A minibinder for a secreted Xanthomonas protein

An arginine stands on an exposed strand of this target, a secreted protein from Xanthomonas, offering a binder both a charged tip and a long hydrocarbon stem. Beside it lies a largely hydrophobic stretch of sheet. The binder is a 64-residue miniprotein. Every structure here is a prediction, and changes in binding are judged by computation, not at the bench.

Target sequence: MKLAVSLATLLLSSGASAFGSVVPTQFVGHWAGSPDACDSDADDLVLRVGASHISYWQSEGPIRAVVSRGQNEFALIAELTGEGETWLATARFTLSADGQRLVDSTSVPGQETVRYRCPVAGDTRPN

Starting binder: DDEDVKVFTLDPDDGIRAVVPKDVTVHSPEVDNEDDTVTFDVYVNGRRFRITVTADGIDIEELN

The predicted pose of the binder on its target:
Amino acid sequence: MKLAVSLATLLLSSGASAFGSVVPTQFVGHWAGSPDACDSDADDLVLRVGASHISYWQSEGPIRAVVSRGQNEFALIAELTGEGETWLATARFTLSADGQRLVDSTSVPGQETVRYRCPVAGDTRPN
Amino acid sequence: DDEDVKVFTLDPDDGIRAVVPKDVTVHSPEVDNEDDTVTFDVYVNGRRFRITVTADGIDIEELN
């Protein structure tokens, strides 16, 4: 009857959105410029989206706002630091229906970048 | 490590939501039901951004 099974304070959240997360979980992940680039240390299109943090090839920082519509569209404001500078950046993304491609539409029309979800073997700590 | 965030459900039928850390200020949103357009402003580090959600997508523009 008395289990005293300690509850790790981990992962409780489940049914509702994760606590402290600004980014919906379907967008979180490692996104590469091609499927073959997932293990490359030279992927200049790399994008790692965490629950409250975003990393590009040469910049990274905390996400300061997320706006989403439905399950597949989101945009953000992040405070990026790179090469000795810090600035506020905006980005706009659309997720494919199968969750495997992330289209970056921040740039002008016709110059969208498509990124591909990498299998997660590695870092899941933001989670 | 779990920082509190503020969640704004701006249009539950279209699933429009905004989530910000506690230190980000969001001004009251305006909703135009004719076009399903939602517009609101946020302040990050004292700089003002206007976010507009329309049928064409989500747009963010710095005002100052």

That arginine is the target's R64. At the start, the binder's second strand pairs with the target's backbone at V66, S68 and G70, while its later strands cover the target's V67, A75, I77 and L88. Each trial makes one or more swaps in the working design, the best binder so far, and is compared with it.

1. What happens when V5Y, T54D and A55E are made together? The variant scores below the starting design. The binder's Y5 reaches the target's V22 as well as G20, and D54 keeps its backbone hydrogen bond to the target's R69. E55 loses its own bond to R69, and the binder's V24 leaves the target's R64. Acids placed near an arginine form no salt bridge here, though no single swap can be blamed.

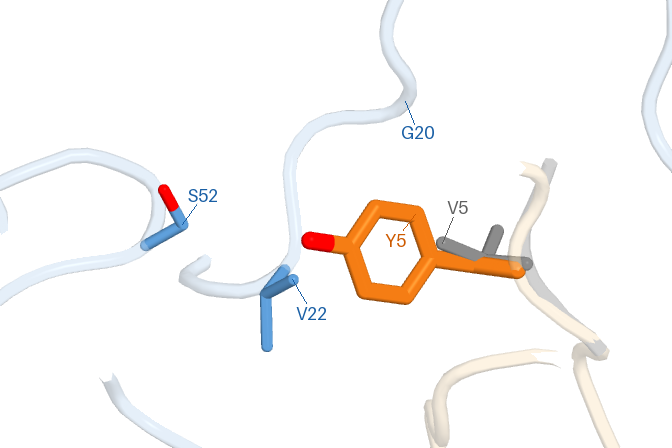
V5Y near the target's G20, V22 and S52, with the old side chain gray, the new one orange and target residues blue. Here and below, any dashes link polar atoms that lie close in one sampled model; the discussion ignores those that don't recur across predictions.

2. What does R47A do to the binder's fifth strand? Predicted affinity is about the same, so the working design stays. The binder's R47 rests against the target's L88, which alanine hardly reaches, and the binder's A55 loses its backbone bond to the target's R69. Both contacts appear dispensable.

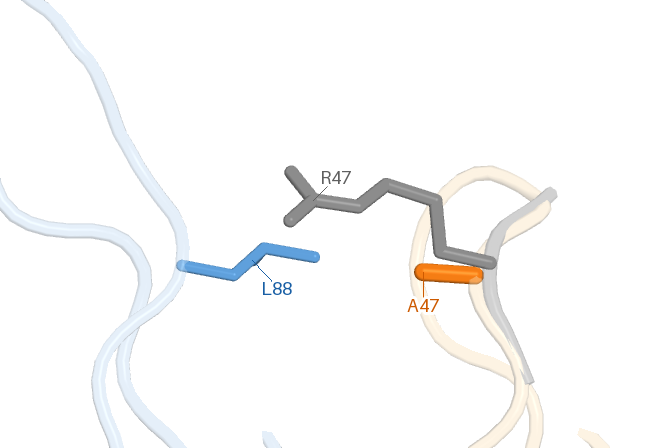
R47A beside the target's L88.

3. How does P21Q, in the pairing strand, fare? It scores above the working design and is carried forward. The binder's proline only leans on the target's R64. Glutamine keeps that contact, pairs backbone to backbone with R64, and adds hydrogen bonds to R64 and the target's I63 backbone. Proline has no backbone NH to donate, so replacing it probably lets the strand pairing run further.

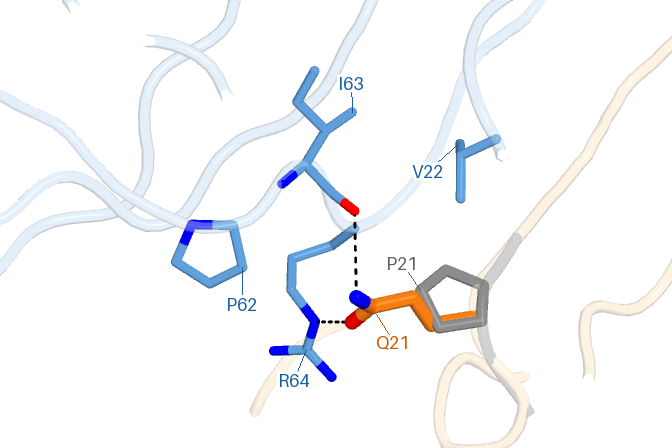
P21Q with the target's V22, P62, I63 and R64.

4. What comes of combining V5Y, V19L and I58Q? Predicted affinity is far lower. The binder's Y5 gains contacts with the target's V22, S52 and I63, and L19 behaves much like valine. Q58 bonds to the target's E73 backbone but gives up isoleucine's packing against S68, E73, F74 and A75. A polar group in that snug site is a plausible cause, although V5Y also appears in the first trial's decline.

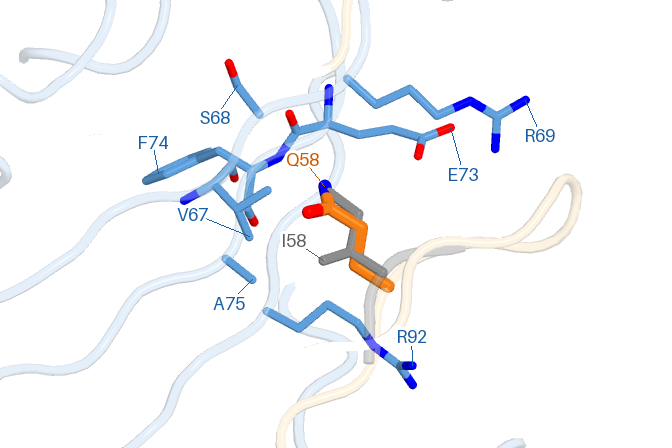
I58Q among the target's V67, S68, R69, E73, F74, A75 and R92.

5. How do the loop swaps E3L, D14E and N45R turn out? The variant scores level with the working design and is not kept. Binder positions 3 and 14 only graze the target, before and after. R45 trades asparagine's hydrogen bonds to the target's R64 and E79 for a salt bridge with E79, but brings positive charge close to R64, whose bridge to the binder's D23 disappears. Gains and losses may cancel.

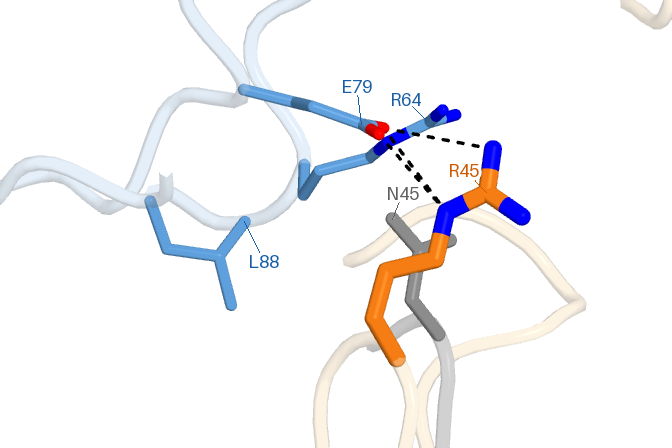
N45R with the target's R64, E79 and L88.

6. Where do D4F, R17E and F49M leave the design? Its predicted affinity is lower. The binder shifts, with F4 settling against the target's F19, V22 and S52, while E17 keeps the backbone pairing with S68. M49 still touches the target's I77 but misses L88 and T90, which phenylalanine covers. Thinner coverage of the sheet may outweigh the new loop contacts, though the swaps are not tested apart.

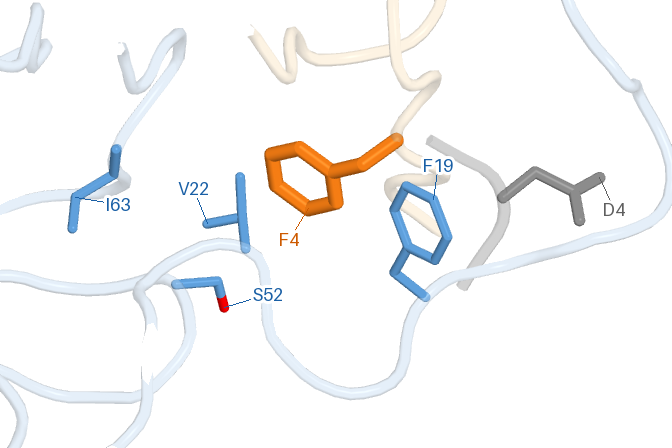
D4F near the target's F19, V22, S52 and I63.

7. What is the effect of R17Q alone? The variant scores about even, and the working design keeps its arginine. Either binder residue pairs with the target's S68 through the backbone, so the positive charge seems unnecessary.

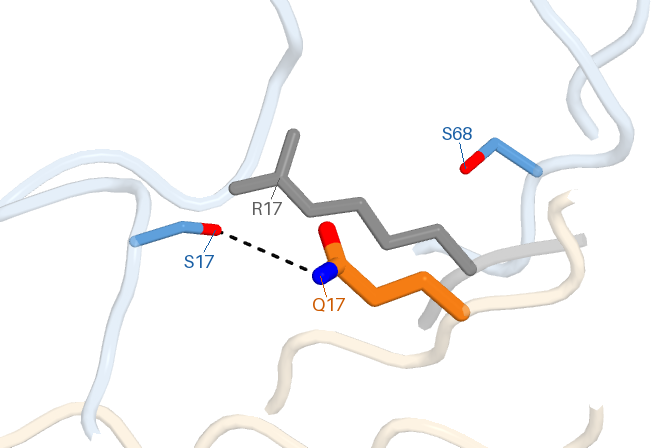
R17Q with the target's S17 and S68.

8. What follows from L10M, D14E and A18S? The design scores far below the working one and adopts a different pose. Binder position 10 has no lasting target contact in either form, and positions 14 and 18 lose their faint brushes with the target's R69 and G70, and V66 and V67, respectively. Such small losses do not explain the drop. D14E is tolerated in trial 5, which casts suspicion on the other swaps.

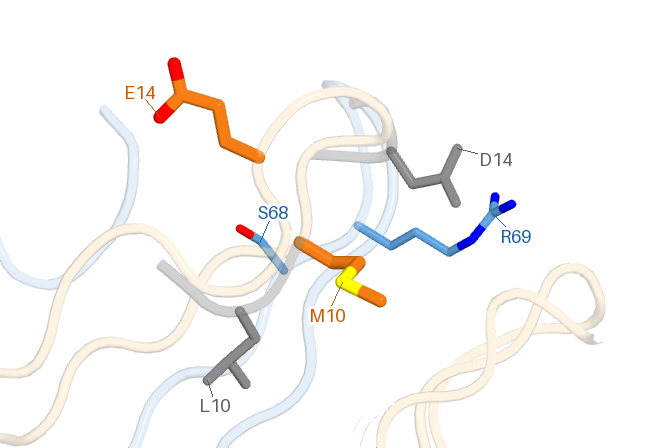
L10M and D14E, with the target's S68 and R69.

9. How does histidine serve in the binder's loop, as N45H? Predicted affinity is essentially unchanged, and the swap is set aside. H45 keeps the hydrogen bond to the target's E79 but not the one to R64, and the binder's D23 again loses its salt bridge with R64. Neither link seems essential.

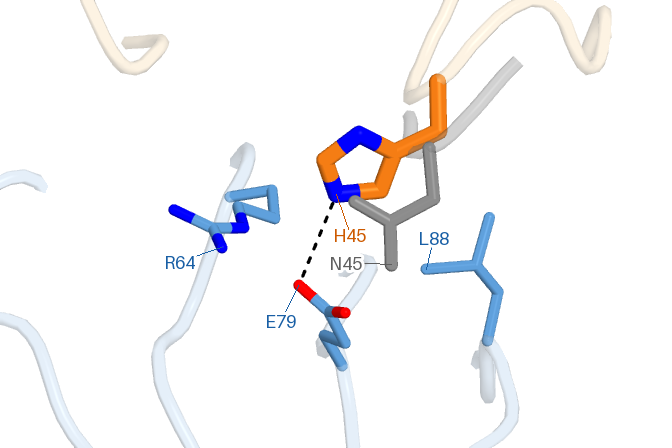
N45H with the target's R64, E79 and L88.

10. What do A18Q, N45Q and R47W produce together? Predicted affinity is much lower, and the binder docks differently. Its Q45 still bonds to the target's E79, and both Q45 and W47 lie against L88. The binder's Q18 leaves the target's V66 and V67 and just brushes S13. As in trial 8, a changed pose accompanies the loss of A18, so that position may need to stay small and nonpolar, but no trial isolates it.

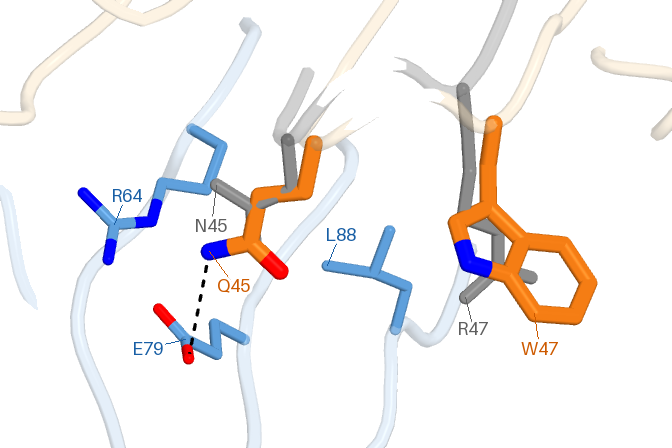
N45Q and R47W with the target's R64, E79 and L88.

11. What about Q21Y, K22S and V44E? This variant scores well below the working design. The binder's Y21 keeps the backbone pairing with the target's R64 but loses glutamine's other hydrogen bonds, and position 22 makes no lasting contact either way. E44 gains a salt bridge with R64 while losing valine's contact with the target's I77, which the binder's I60 also leaves. The lost bonds and a charge beside the hydrophobic patch could both contribute.

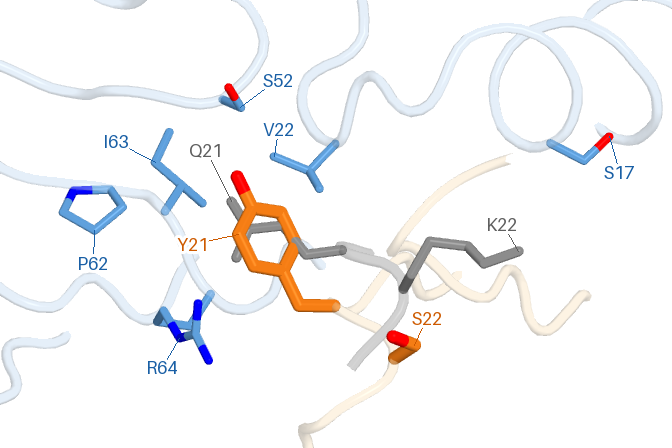
Q21Y and K22S, with the target's V22, I63, R64 and their neighbors.

12. How does the binder respond to F8K, V19A and R47K? Its predicted affinity is lower, yet the contacts offer no explanation. The binder's A19 still meets the target's V22 and pairs with V66, K47 still rests on L88, and position 8 remains off the interface. Losing hydrophobic bulk at 8 and 19 might weaken the binder's own fold.

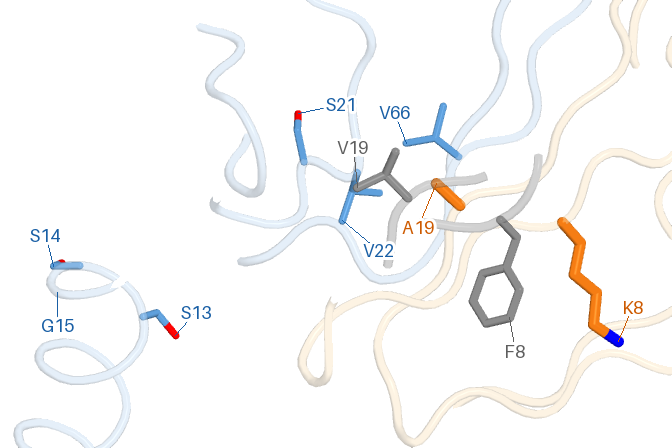
V19A and F8K, with the target's S21, V22, V66 and their neighbors.

13. What does the single swap D23F bring? A design that scores far below the working one. The binder's aspartate forms a salt bridge with the target's R64, whereas phenylalanine finds no stable partner. The pose shifts, Q21 and N45 each lose a hydrogen bond to R64, and I58 loses its bond to the target's R92. Since trials 5 and 9 lose the bridge harmlessly, the likelier problem is disruption by a bulky ring in this loop.

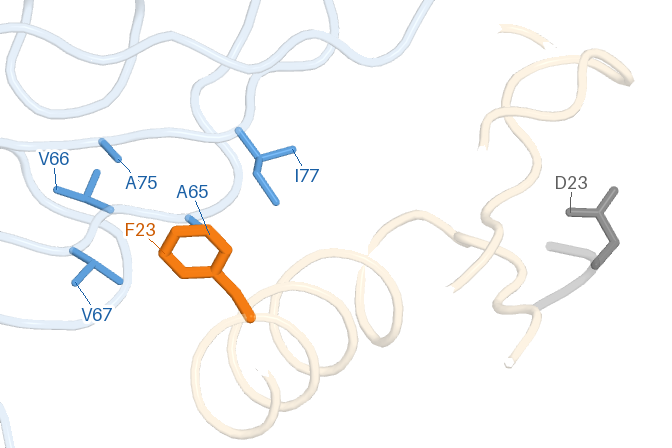
D23F, with the target's A65, V66, V67, A75 and I77.

14. What results from R17E, V42I and E62Q? Predicted affinity is higher, and all three swaps join the working design. The binder's V42 scarcely reaches the target's I77, whereas the larger I42 packs against both I77 and A65. E17 keeps the pairing with the target's S68, and position 62 stays off the interface. The binder's Q21 drops one bond to R64 and picks up the target's F19 and G20, while I60 leaves L76 and I77. Better filling at 42 is an appealing explanation, but the credit belongs to the group.

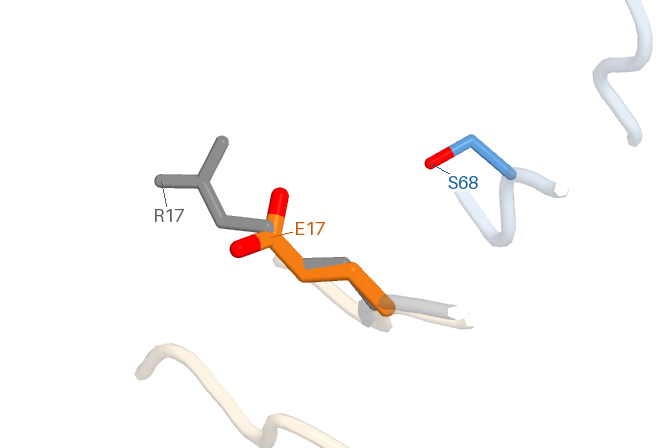
R17E beside the target's S68.

15. What does E17W make of that same strand position? It scores below the new working design. The binder's W17 pairs with the target's S68 as before and adds no contact. Further along, Q21 regains its bond to the target's R64 but loses F19, G20 and I63. Arginine, glutamine and glutamate all fit at 17, so the large ring may be unsettling the strand.

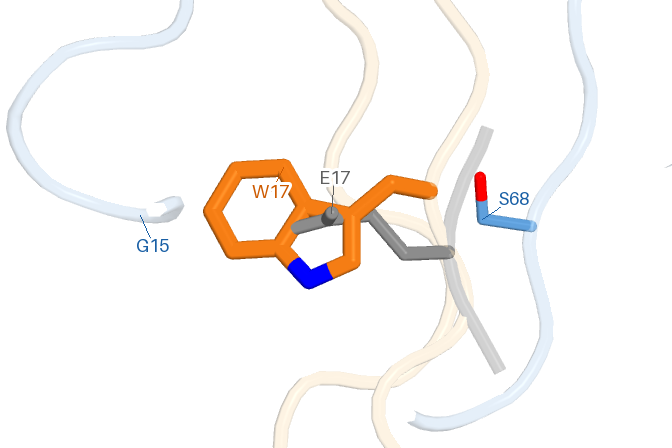
E17W with the target's G15 and S68.

16. How does N45R behave on its own? Predicted affinity holds about steady, and asparagine stays. The binder's R45 again replaces hydrogen bonds to the target's R64 and E79 with a salt bridge to E79, close to the like charge of R64. Attraction and repulsion probably balance.

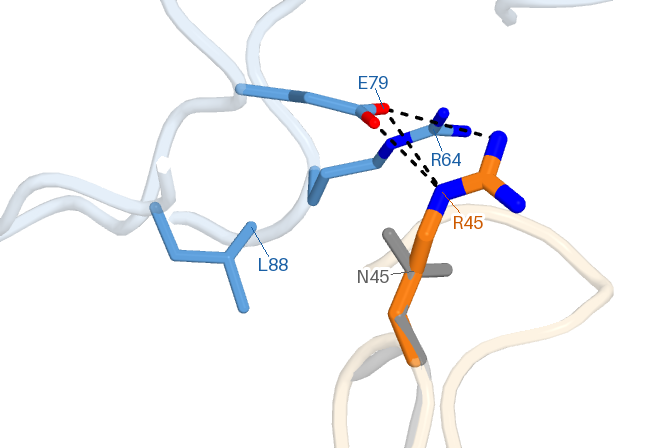
N45R with the target's R64, E79 and L88.

17. What changes with D1Y, V20I and I58Y? Predicted affinity is lower. Binder position 1 stays clear of the target, and I20 touches the target's A65 as valine does. Y58 gains packing against the target's R92 and a bond to the A75 backbone, but leaves S68, E73 and F74. The binder's F40 and I42 also lose the target's V67 and A65, respectively. Tyrosine may be too large here, although the other swaps could contribute.

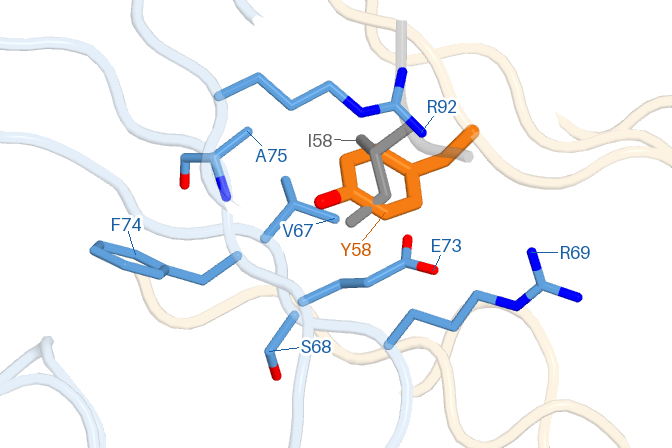
I58Y among the target's V67, S68, R69, E73, F74, A75 and R92.

18. What is the result of D59W? It scores on a par with the working design and is not adopted. The binder's aspartate forms a salt bridge with the target's R92, while tryptophan lies against that arginine. One interaction seems to substitute for the other.

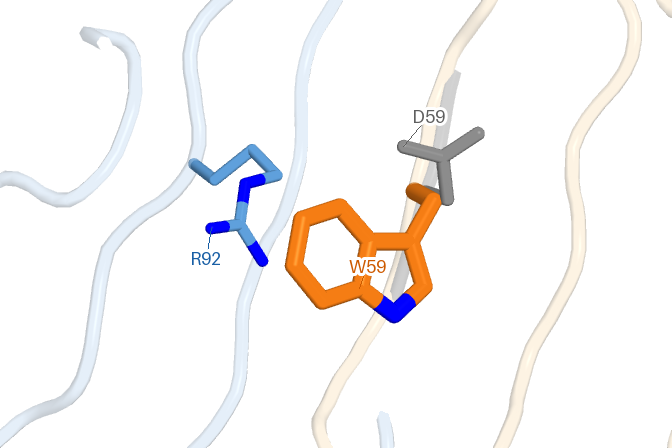
D59W beside the target's R92.

19. How does removing a methyl group with I16V play out? Predicted affinity is much the same, and isoleucine stays. The binder's V16 still packs against the target's R69. Its A55 loses the backbone bond to R69 and its D59 the bridge to the target's R92, without evident cost.

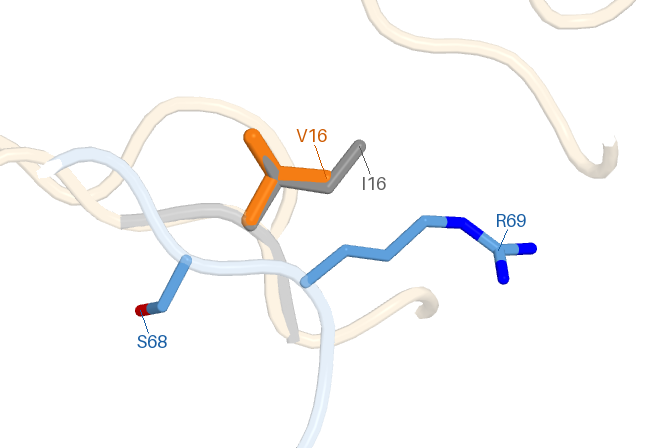
I16V with the target's S68 and R69.

The best design is the one from trial 14, carrying R17E, P21Q, V42I and E62Q. It scores far above the start, and its interface is predicted with confidence.

Final binder: DDEDVKVFTLDPDDGIEAVVQKDVTVHSPEVDNEDDTVTFDIYVNGRRFRITVTADGIDIEQLN

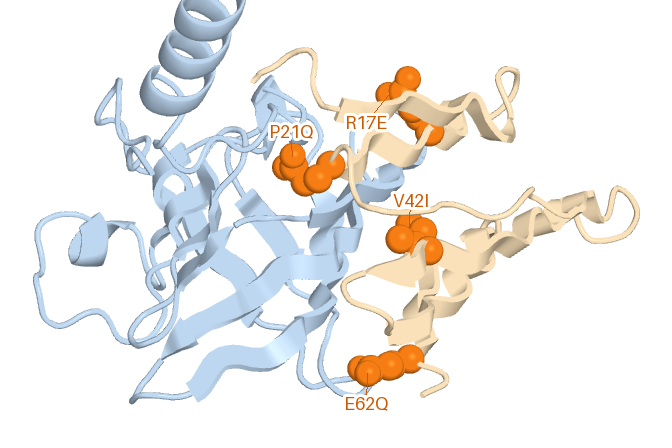
The final complex, with the target pale blue, the binder pale orange and side chains that differ from the start as orange spheres.

The predictions favor a binder that extends the target's sheet, with binder positions 15, 17, 19 and 21 pairing to the target's G70, S68, V66 and R64. Glutamine at 21 is the one improvement isolated by a single swap, supplying both a backbone NH and a polar side chain. Position 17 does best with a flexible polar residue, and tryptophan there is disfavored.

Over the target's A65, V67, A75, I77 and L88, the predictions favor fitted hydrophobic side chains: the binder's I42, V44, F49 and I58. Variants with a charge at 44, methionine at 49, or glutamine or tyrosine at 58 all score lower, as do those replacing A18, though always alongside other swaps.

Near the target's R64, the models favor keeping the binder's D23 and avoiding an aromatic ring there. Position 45 accepts several polar residues that reach the target's E79, and positions 16, 47 and 59 also tolerate change. New salt bridges at this rim bring no predicted gain in affinity, and are best not bought at the expense of strand pairing or hydrophobic fit.